# Fitting a nanobody to an arginine-rich helical site on a DUF305 protein

The site on this DUF305 domain-containing protein from Gemmatimonadota posed a problem of mixed chemistry. Five arginines and two acidic residues shared a stretch of helix and loop with an alanine, a threonine and two valines. A binder had to accommodate charged, water-loving groups right beside small nonpolar surfaces.

Target sequence: MQTIRRIVAVATVAAAVLWPPRAIGAQDHPQHTMSHQGMPELRPIPDGALQTAADVQFMQGMIAHHGQAIHMSRLADQRGGDARLIRFAKKIDQSQISEIVLMQGWLHDHGQVVPDTAAYHTIMMTGMLTRDELAELATVRGAVFDRRFLRLMIRHHEGAIQMVADLLATPGAAQDVDVDVLANEIELVQSAEIDLMRQMLANLEGAK

Starting nanobody: EVQLVESGGGLVQAGGSLRLSCVASGIIIEDDNMAWYRQPPGNERDWVATIEGDKTVYADSVKGRFTVSRDNAKNTLYLQMNSLEPEDTATYYCWDQEYDIWGQGTLVTVSS

This is the structural model for those sequences.
């Protein structure tokens, strides 16, 4: 009886290892294990508060995540080749600055450390570019820049969506309505932007 | 026809040095944005270094050990590789961004 259950448990573990195929071919698996690298120390949260440590870490990590997307998007003005991509990157810049201001305000109001837009130098979250990837992106231009930007920004956006999924799956997290609304809005907007970026990438690759 | 040809690869012991050359024909490389990439065995191609005008940029893993330079009179791009490590073992490629052309590569093997 115990032997049959252990065989099933081993098969379950093996199936789980084989089941995440979307992460095996990418660095999502190692990045997932490093999703809280470089985070500020948590300041005390009052007893009975709705916000949790997960909410604070989400806000702080997402500011860094957005800050890198803004940096990437600003390269497109000087390096981009396709006018549609350059306009899209400007939209990312403007919308993600607005979301950063909201997250910074929330952290300030809850007595937590408030990262700035340069926090991506120290805080690393799922889907973010390494220092080498970011440096390389800054050295290319034209059609090469456009394709590289789209592939990297899609991965970057997928990381943000995973951060939202992880937050919403954490017991007790996102009970604060501002956190819940913002997290769901980030997921909705960035999912739509991924679809658009995939369409632009396909068009650029097909325009040979 | 336009061609980039890399040379100077080979077998070297850890701690050693090599200088790679990339000779261009059919184009003038002066002022071109050019780069070195490497492909370790069984891995994807990694960025190594870029030269754009007088500005040079390096991947973290090679910074301080590798130097990219250009000799306009010889129409040649160089990669000076010092303090080589086994992890530097790869096929090294020259790339000219302006023409979007690659060389065929030169193999560098760094033994322990």
């Amino acid at each position: 009886m115990q032997t049959i259950r252990r065989i099933v448990a081993v098969a379950t573990v093996a199936a789980a290892v084989l089941w995440p195929p979307r992460a095996i071919g990418a660095q999502d698996h190692p990045q997932h294990t490093m999703s809280h690298q470089g985070m500020p120390e948590l300041r005390p949260i009052p007893d009975g508060a709705l916000q949790t440590a997960a909410d604070v870490q989400f806000m702080q990590g997402m500011i860094a995540h957005h800050g890198q997307a803004i940096h990437m998007s600003r390269l497109a003005d000087q390096r981009g080749g396709d006018a549609r991509l350059i306009r899209f990157a400007k939209k990312i810049d403007q919308s993600q600055i607005s979301e950063i201001v909201l997250m910074q305000g929330w952290l300030h109001d809850h007595g937590q450390v408030v990262p700035d837009t340069a926090a991506y130098h120290t805080i690393m979250m799922t889907g973010m570019l390494t220092r080498d990837e970011l440096a390389e992106l800054a050295t290319v231009r034209g059609a090469v820049f456009d394709r590289r930007f789209l592939r990297l920004m899609i991965r970057h956006h997928e990381g943000a969506i995973q951060m939202v999924a992880d937050l919403l799956a954490t017991p007790g997290a996102a009970q604060d309505v501002d956190v819940d609304v913002l997290a769901n809005e980030i997921e909705l907007v960035q999912s739509a932007e991924i679809d658009l970026m995939r369409q632009m990438l396909a068009n650029l690759e097909g325009a040979k | 026809e336009v061609q980039l040809v890399e040379s100077g690869g080979g077998l070297v012991q850890a701690g050693g040095s090599l200088r790679l050359s990339c000779v261009a024909s059919g184009i003038i490389i002066e002022d071109d944005n050019m780069a070195w990439y490497r492909q370790p065995p069984g891995n994807e191609r990694d960025w190594v270094a870029t030269i754009e005008g007088d500005k040079t940029v390096y991947a973290d893993s090679v910074k301080g050990r590798f130097t990219v330079s250009r000799d306009n009179a010889k129409n040649t791009l160089y990669l000076q590789m010092n303090s080589l490590e086994p992890e530097d073992t790869a096929t090294y490629y020259c790339w000219d961004q302006e023409y979007d052309i690659w060389g065929q590569g030169t193999l560098v093997t760094v033994s322990s």

Residues are numbered sequentially along each chain, not by an antibody scheme. All structures and effects came from computation, not experiment. Each variant was made from the best design so far, called the template.

At the start, the binder's framework residues Y37, W47 and D60 met the target helix between R131 and E136. Binder N33, T50 and V57 gathered around target T139, while W95 and Q97 lay against target V140. Binder E52 and E98 both paired with target R141, and E52 also reached target R79.

## I28->N

Swapping in I28->N was predicted to make the nanobody a stronger binder. Neither the isoleucine nor the asparagine at this CDR1 position touched the target steadily, so the contacts did not explain the gain. The variant became the template.

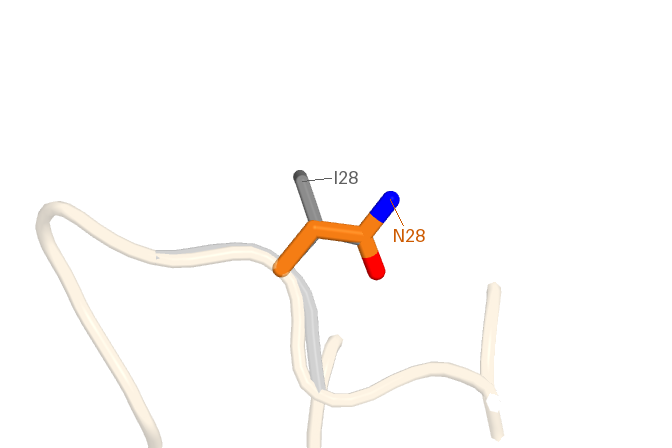
I28->N, with the old binder overlaid on the new pose and no target residue near enough to draw; close-ups show old side chains in gray, new ones in orange and target residues in blue. Here and below, any dashes link polar atoms that lie close in one sampled model; the text follows the consensus of the predictions, so the two can differ.

## T50->Y

Set against the template, the T50->Y variant was far inferior in predicted binding. The CDR2 threonine had rested against target T139, whereas the tyrosine variant could not be placed reliably on the target. A large ring probably did not fit where two small side chains had met, and T50 stayed.

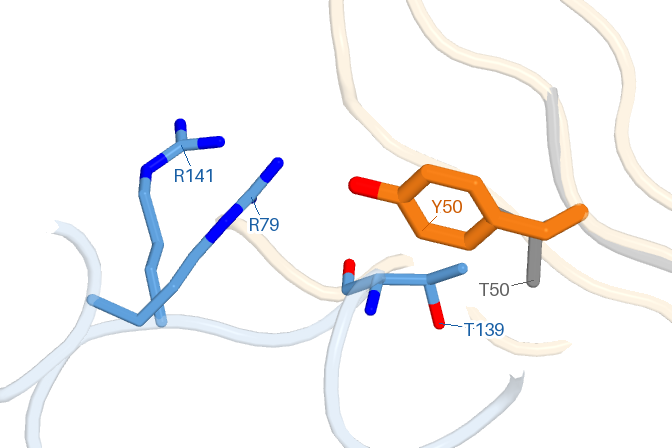
T50->Y, overlaid on the template's pose, with target R79, T139 and R141.

## A59->R, Q97->F and E98->N

With A59->R, Q97->F and E98->N, the interface was predicted to bind far worse, and no dependable arrangement emerged. Binder A59 in CDR2 had only grazed target D132. In CDR3, Q97 had hydrogen-bonded to the backbone of target T139 and R141, and E98 had formed a salt bridge with R141. Phenylalanine could not make those hydrogen bonds and asparagine lacked the charge, but the edits could not be judged separately. None was kept.

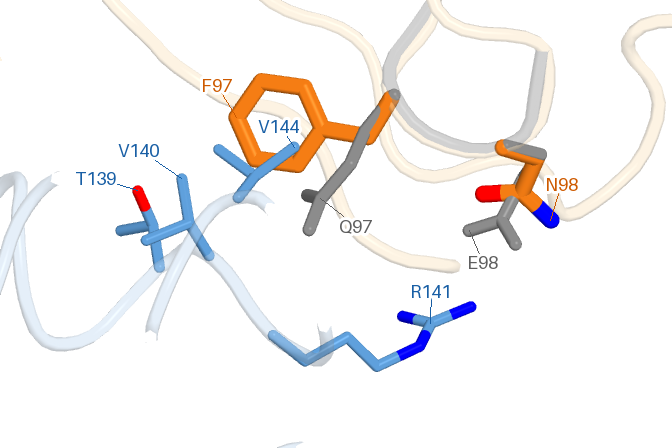
Q97->F and E98->N, overlaid on the template's pose, with target T139, V140, R141 and V144.

## A59->P and E98->L

Introducing A59->P and E98->L left a much weaker predicted binder with no well-defined pose. Leucine offered target R141 a hydrocarbon in place of a carboxylate, while proline constrained the binder's backbone near target D132. Either could have done harm, and the template was unchanged.

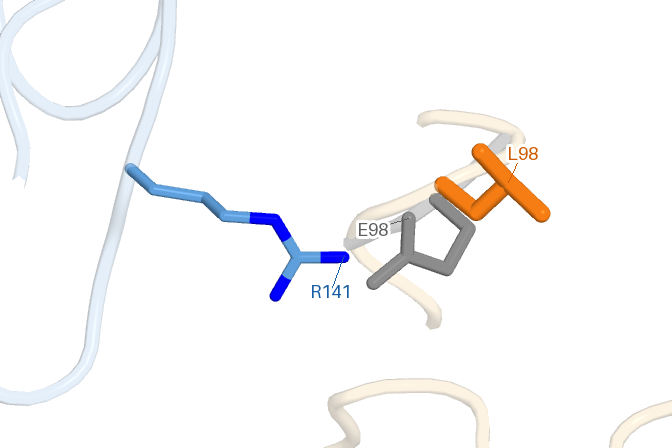
E98->L, overlaid on the template's pose, with target R141.

## E52->D and D100->T

The variant carrying E52->D and D100->T fell far below the template in modelled binding, and its position on the target was uncertain. Binder E52 in CDR2 had bridged target R79 and R141, and D100 in CDR3 had paired with target R147. Aspartate kept the charge at 52 but shortened its reach by one methylene, while threonine removed the charge at 100. Both ends of the charge network may have suffered, and both edits were dropped.

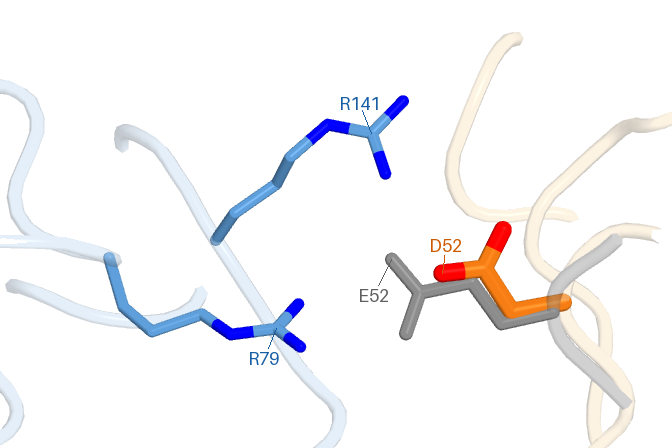
E52->D, overlaid on the template's pose, with target R79 and R141.

## E98->G

For the E98->G variant, the interface was computed to bind far worse, with no trustworthy pose. This single edit removed the side chain that had paired with target R141. Glycine might also have loosened CDR3, but a lost salt bridge was the simplest explanation that also fitted the asparagine and leucine variants. E98 was retained.

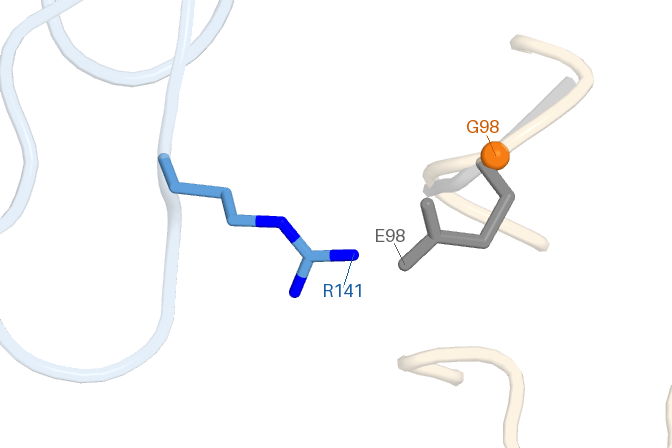
E98->G, overlaid on the template's pose, with target R141.

## W95->I and Q97->W

Swapping in W95->I and Q97->W greatly weakened predicted binding. In CDR3, W95 had covered target V140 and V144, but isoleucine made no lasting contact. The new W97 took over both valines and gave up the glutamine's hydrogen bonds to the target backbone. Covering the same patch from another position apparently did not make up for the losses, and the pair was discarded.

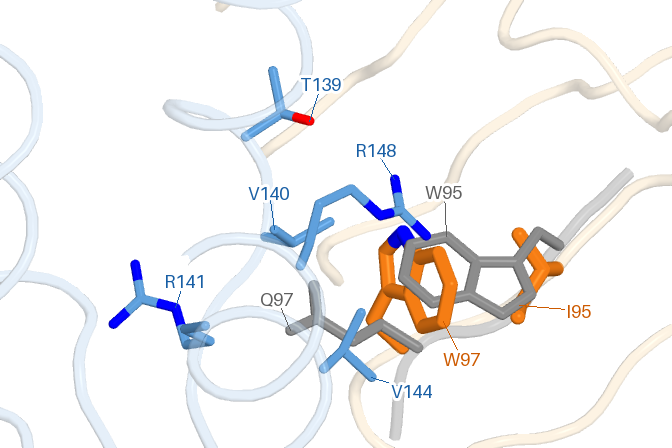
W95->I and Q97->W, with target T139, V140, R141, V144 and R148.

## Q97->N and Y99->N

Compared with the template, the variant with Q97->N and Y99->N was superior in predicted binding. The shorter N97 kept the hydrogen bond to the backbone of target R141 but no longer touched T139 or V140. Binder position 99 had no steady contact before or after.

The binder shifted, so that its T50 gained a hydrogen bond to target T139 and its D100 settled against target V144. This reseating may have supplied the benefit, though neither edit could be credited alone. Both entered the template.

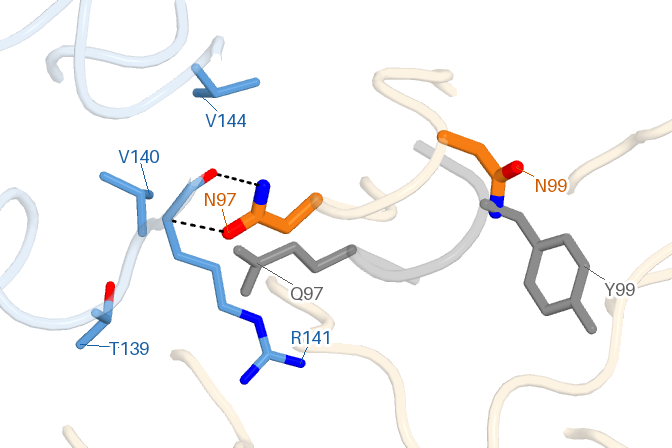
Q97->N and Y99->N, with target T139, V140, R141 and V144.

## N33->R

With N33->R, the modelled interface bound far worse. The CDR1 asparagine had hydrogen-bonded to target R141 and to the backbone of T139. Arginine instead lay against R141, bringing two positive charges together. The pose moved, and the salt bridges from binder E52 to target R79 and from binder E98 to target R141 disappeared. Bulk and repulsion probably both disturbed the network, and the edit was rejected.

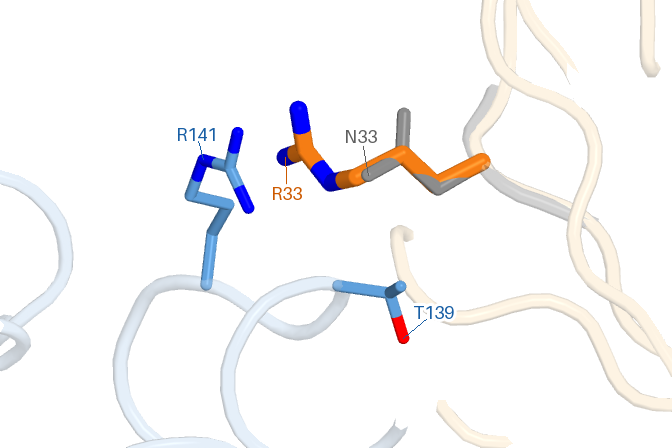
N33->R, with the old binder overlaid on the new pose, beside target T139 and R141.

## N33->Q and E98->Y

Substituting N33->Q and E98->Y was predicted to give a far weaker binder, whose placement remained unresolved. Glutamine lengthened the amide that had met target T139 and R141, and tyrosine removed a negative partner of R141. Given the earlier result for E98->G, the lost glutamate could have sufficed, so little was learned about Q33. Neither edit was kept.

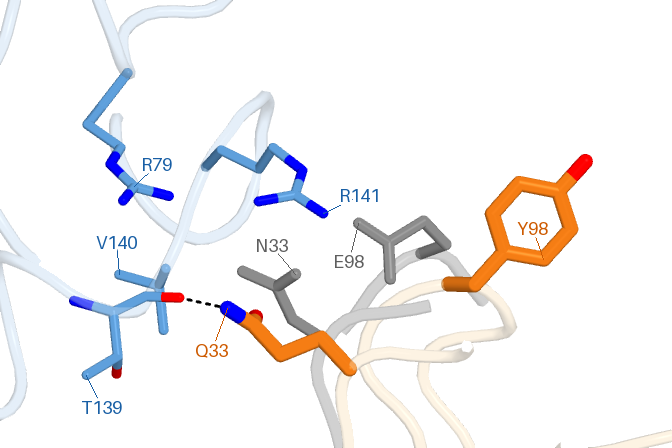
N33->Q and E98->Y, with target R79, T139, V140 and R141.

## N33->Q and E52->Q

Against the template, the variant with N33->Q and E52->Q had far poorer computed binding and no reliable pose. Binder Q52 had nearly the shape of glutamate but no charge for target R79 and R141. That loss was a plausible cause, although the longer side chain at binder position 33 might have contributed. The template stood.

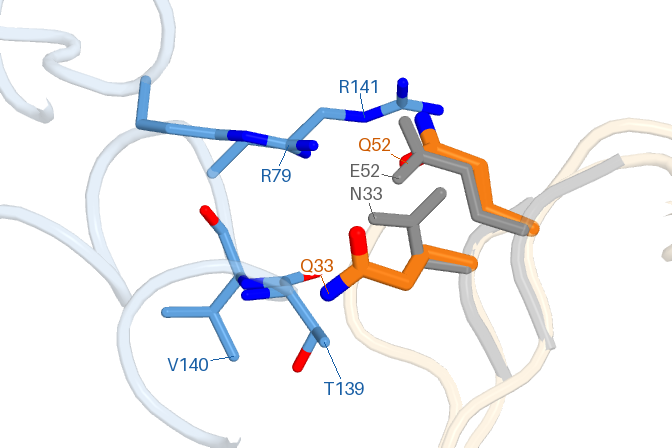
N33->Q and E52->Q, overlaid on the template's pose, with target R79, T139, V140 and R141.

## N33->W

For the N33->W variant, predicted binding was far worse, and no convincing complex formed. An indole had replaced the small amide beside target T139 and R141. Because tryptophan was uncharged, the result suggested that size alone could be a problem here. The edit was not carried forward.

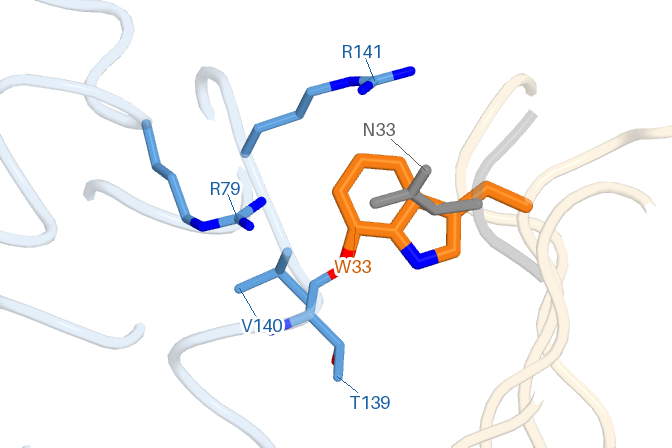
N33->W, with target R79, T139, V140 and R141.

## N33->V, V57->P and A59->R

Swapping in N33->V, V57->P and A59->R produced a stronger predicted binder. V33 gave up the asparagine's hydrogen bonds and packed against target R141, so a compact nonpolar residue was evidently tolerated there. In CDR2, P57 touched target T139 as valine had. R59 turned a marginal contact with target D132 into close packing and a salt bridge, while binder W47 lost its contact with that aspartate.

The new ion pair was an attractive explanation, but no variant isolated it. It did suggest that the earlier setback involving A59->R had arisen from the accompanying CDR3 edits. All three edits joined the template.

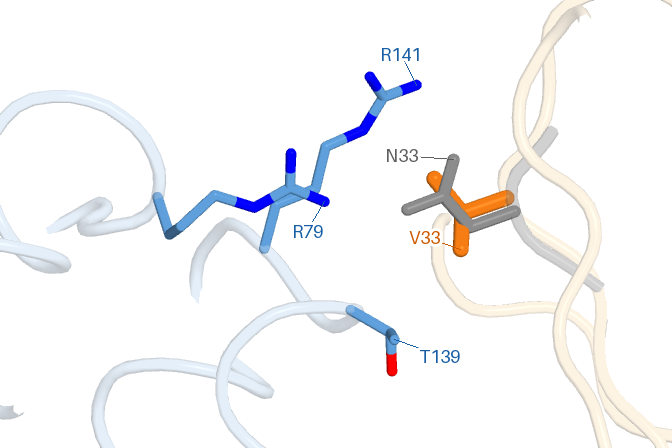
N33->V, with target R79, T139 and R141.

## N97->H

Set beside the template, the N97->H variant was far inferior in expected binding. Histidine kept the hydrogen bond to the backbone of target R141 and added packing against V140 and R141. However, the binder shifted: its D31 and V33 lost their contacts with R141, and its T50 lost the hydrogen bond to target T139. The ring seemed to gain local contact at the expense of the wider fit, and N97 stayed.

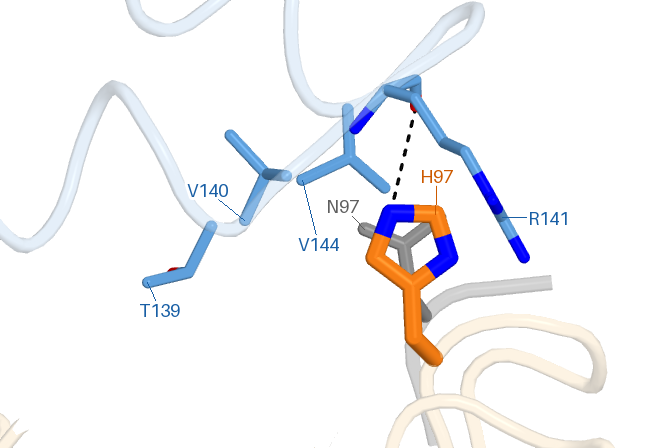
N97->H, with target T139, V140, R141 and V144.

## V33->Q and E98->D

With V33->Q and E98->D, the interface was predicted to bind far worse. Q33 traded packing on target R141 for a hydrogen bond to the backbone of T139, and D98 still paired with R141. Elsewhere, binder D31 lost its backbone hydrogen bond to R141, and binder D100 came away from target V144. The altered side-chain lengths may have strained the fit even with the charge preserved. Both edits were dropped.

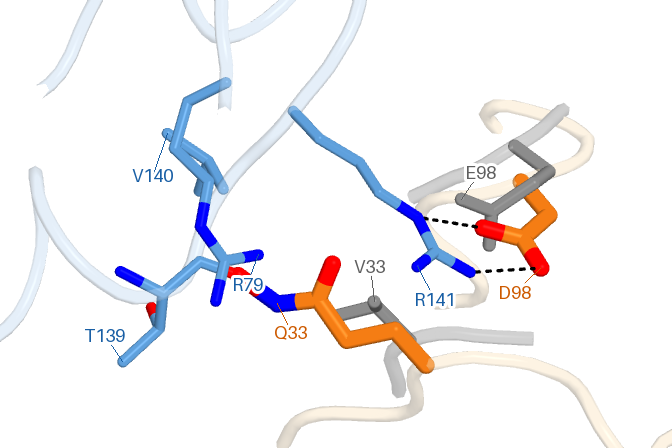
V33->Q and E98->D, with target R79, T139, V140 and R141.

## D32->V, E52->R and D100->F

Introducing D32->V, E52->R and D100->F left a far weaker predicted binder that could not be positioned with confidence. Binder D32 in CDR1 had only brushed target R141. R52 put a positive charge where glutamate had joined target R79 and R141, and F100 could not replace the salt bridge to target R147. Removing three acids beside these arginines probably spoiled the charge match, and the template was retained.

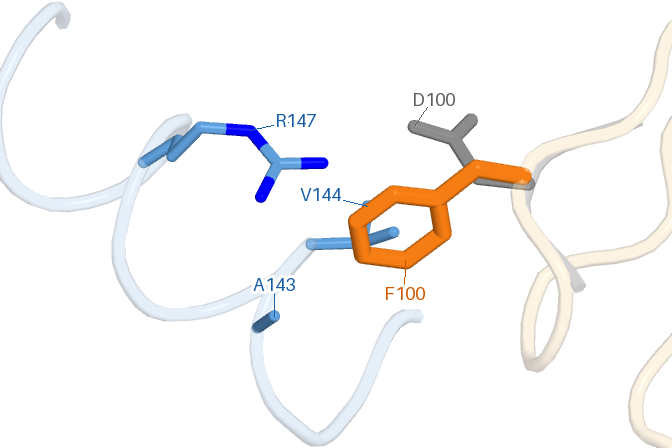
D100->F, overlaid on the template's pose, with target A143, V144 and R147.

## T50->S, W95->P and D100->Y

The variant with T50->S, W95->P and D100->Y was far below the template in computed binding and had no credible pose. Serine lacked the methyl group of the threonine that had packed on target T139. Proline removed the indole spanning target V140, V144 and R148, and tyrosine removed the charge facing target R147. Their separate costs were unknown, and none was adopted.

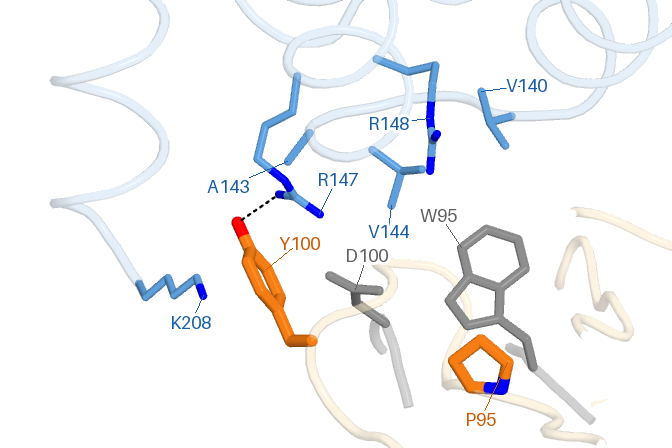
W95->P and D100->Y, with target V140, V144, R147 and R148.

## What the target asked of a binder

The best design combined I28->N, N33->V, V57->P, A59->R, Q97->N and Y99->N. Its interface was confidently modelled, and its predicted binding was far better than that of the starting nanobody.

Final sequence: EVQLVESGGGLVQAGGSLRLSCVASGINIEDDVMAWYRQPPGNERDWVATIEGDKTPYRDSVKGRFTVSRDNAKNTLYLQMNSLEPEDTATYYCWDNENDIWGQGTLVTVSS

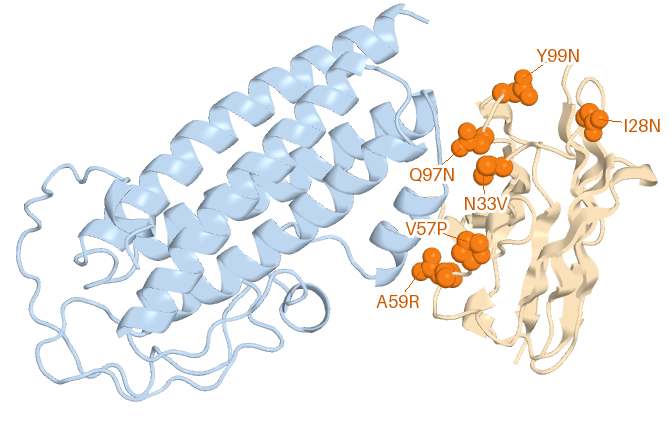
The final complex, with the target in pale blue, the binder in pale orange and side chains that differ from the start as orange spheres.

The predictions favored acidic side chains facing the target's arginines: binder E52 for R79 and R141, E98 for R141, and D100 for R147. The evidence was most direct for E98, since the other two were changed only in combinations. At the target's acidic D132, the favored design presented R59, next to binder D60, which paired with target R131.

Nonpolar contact came from binder W95 over target V140 and V144, and from T50 and P57 at target T139. Framework Y37 and W47 held the helix around target E136 but were never varied.

Near target T139 and R141, the predictions favored compact binder residues: valine or asparagine at 33, threonine at 50, and asparagine at 97 to hydrogen-bond with the target backbone. They argued against rings at these three positions, a positive charge beside R141, and edits that removed or shortened the acids engaging the arginines.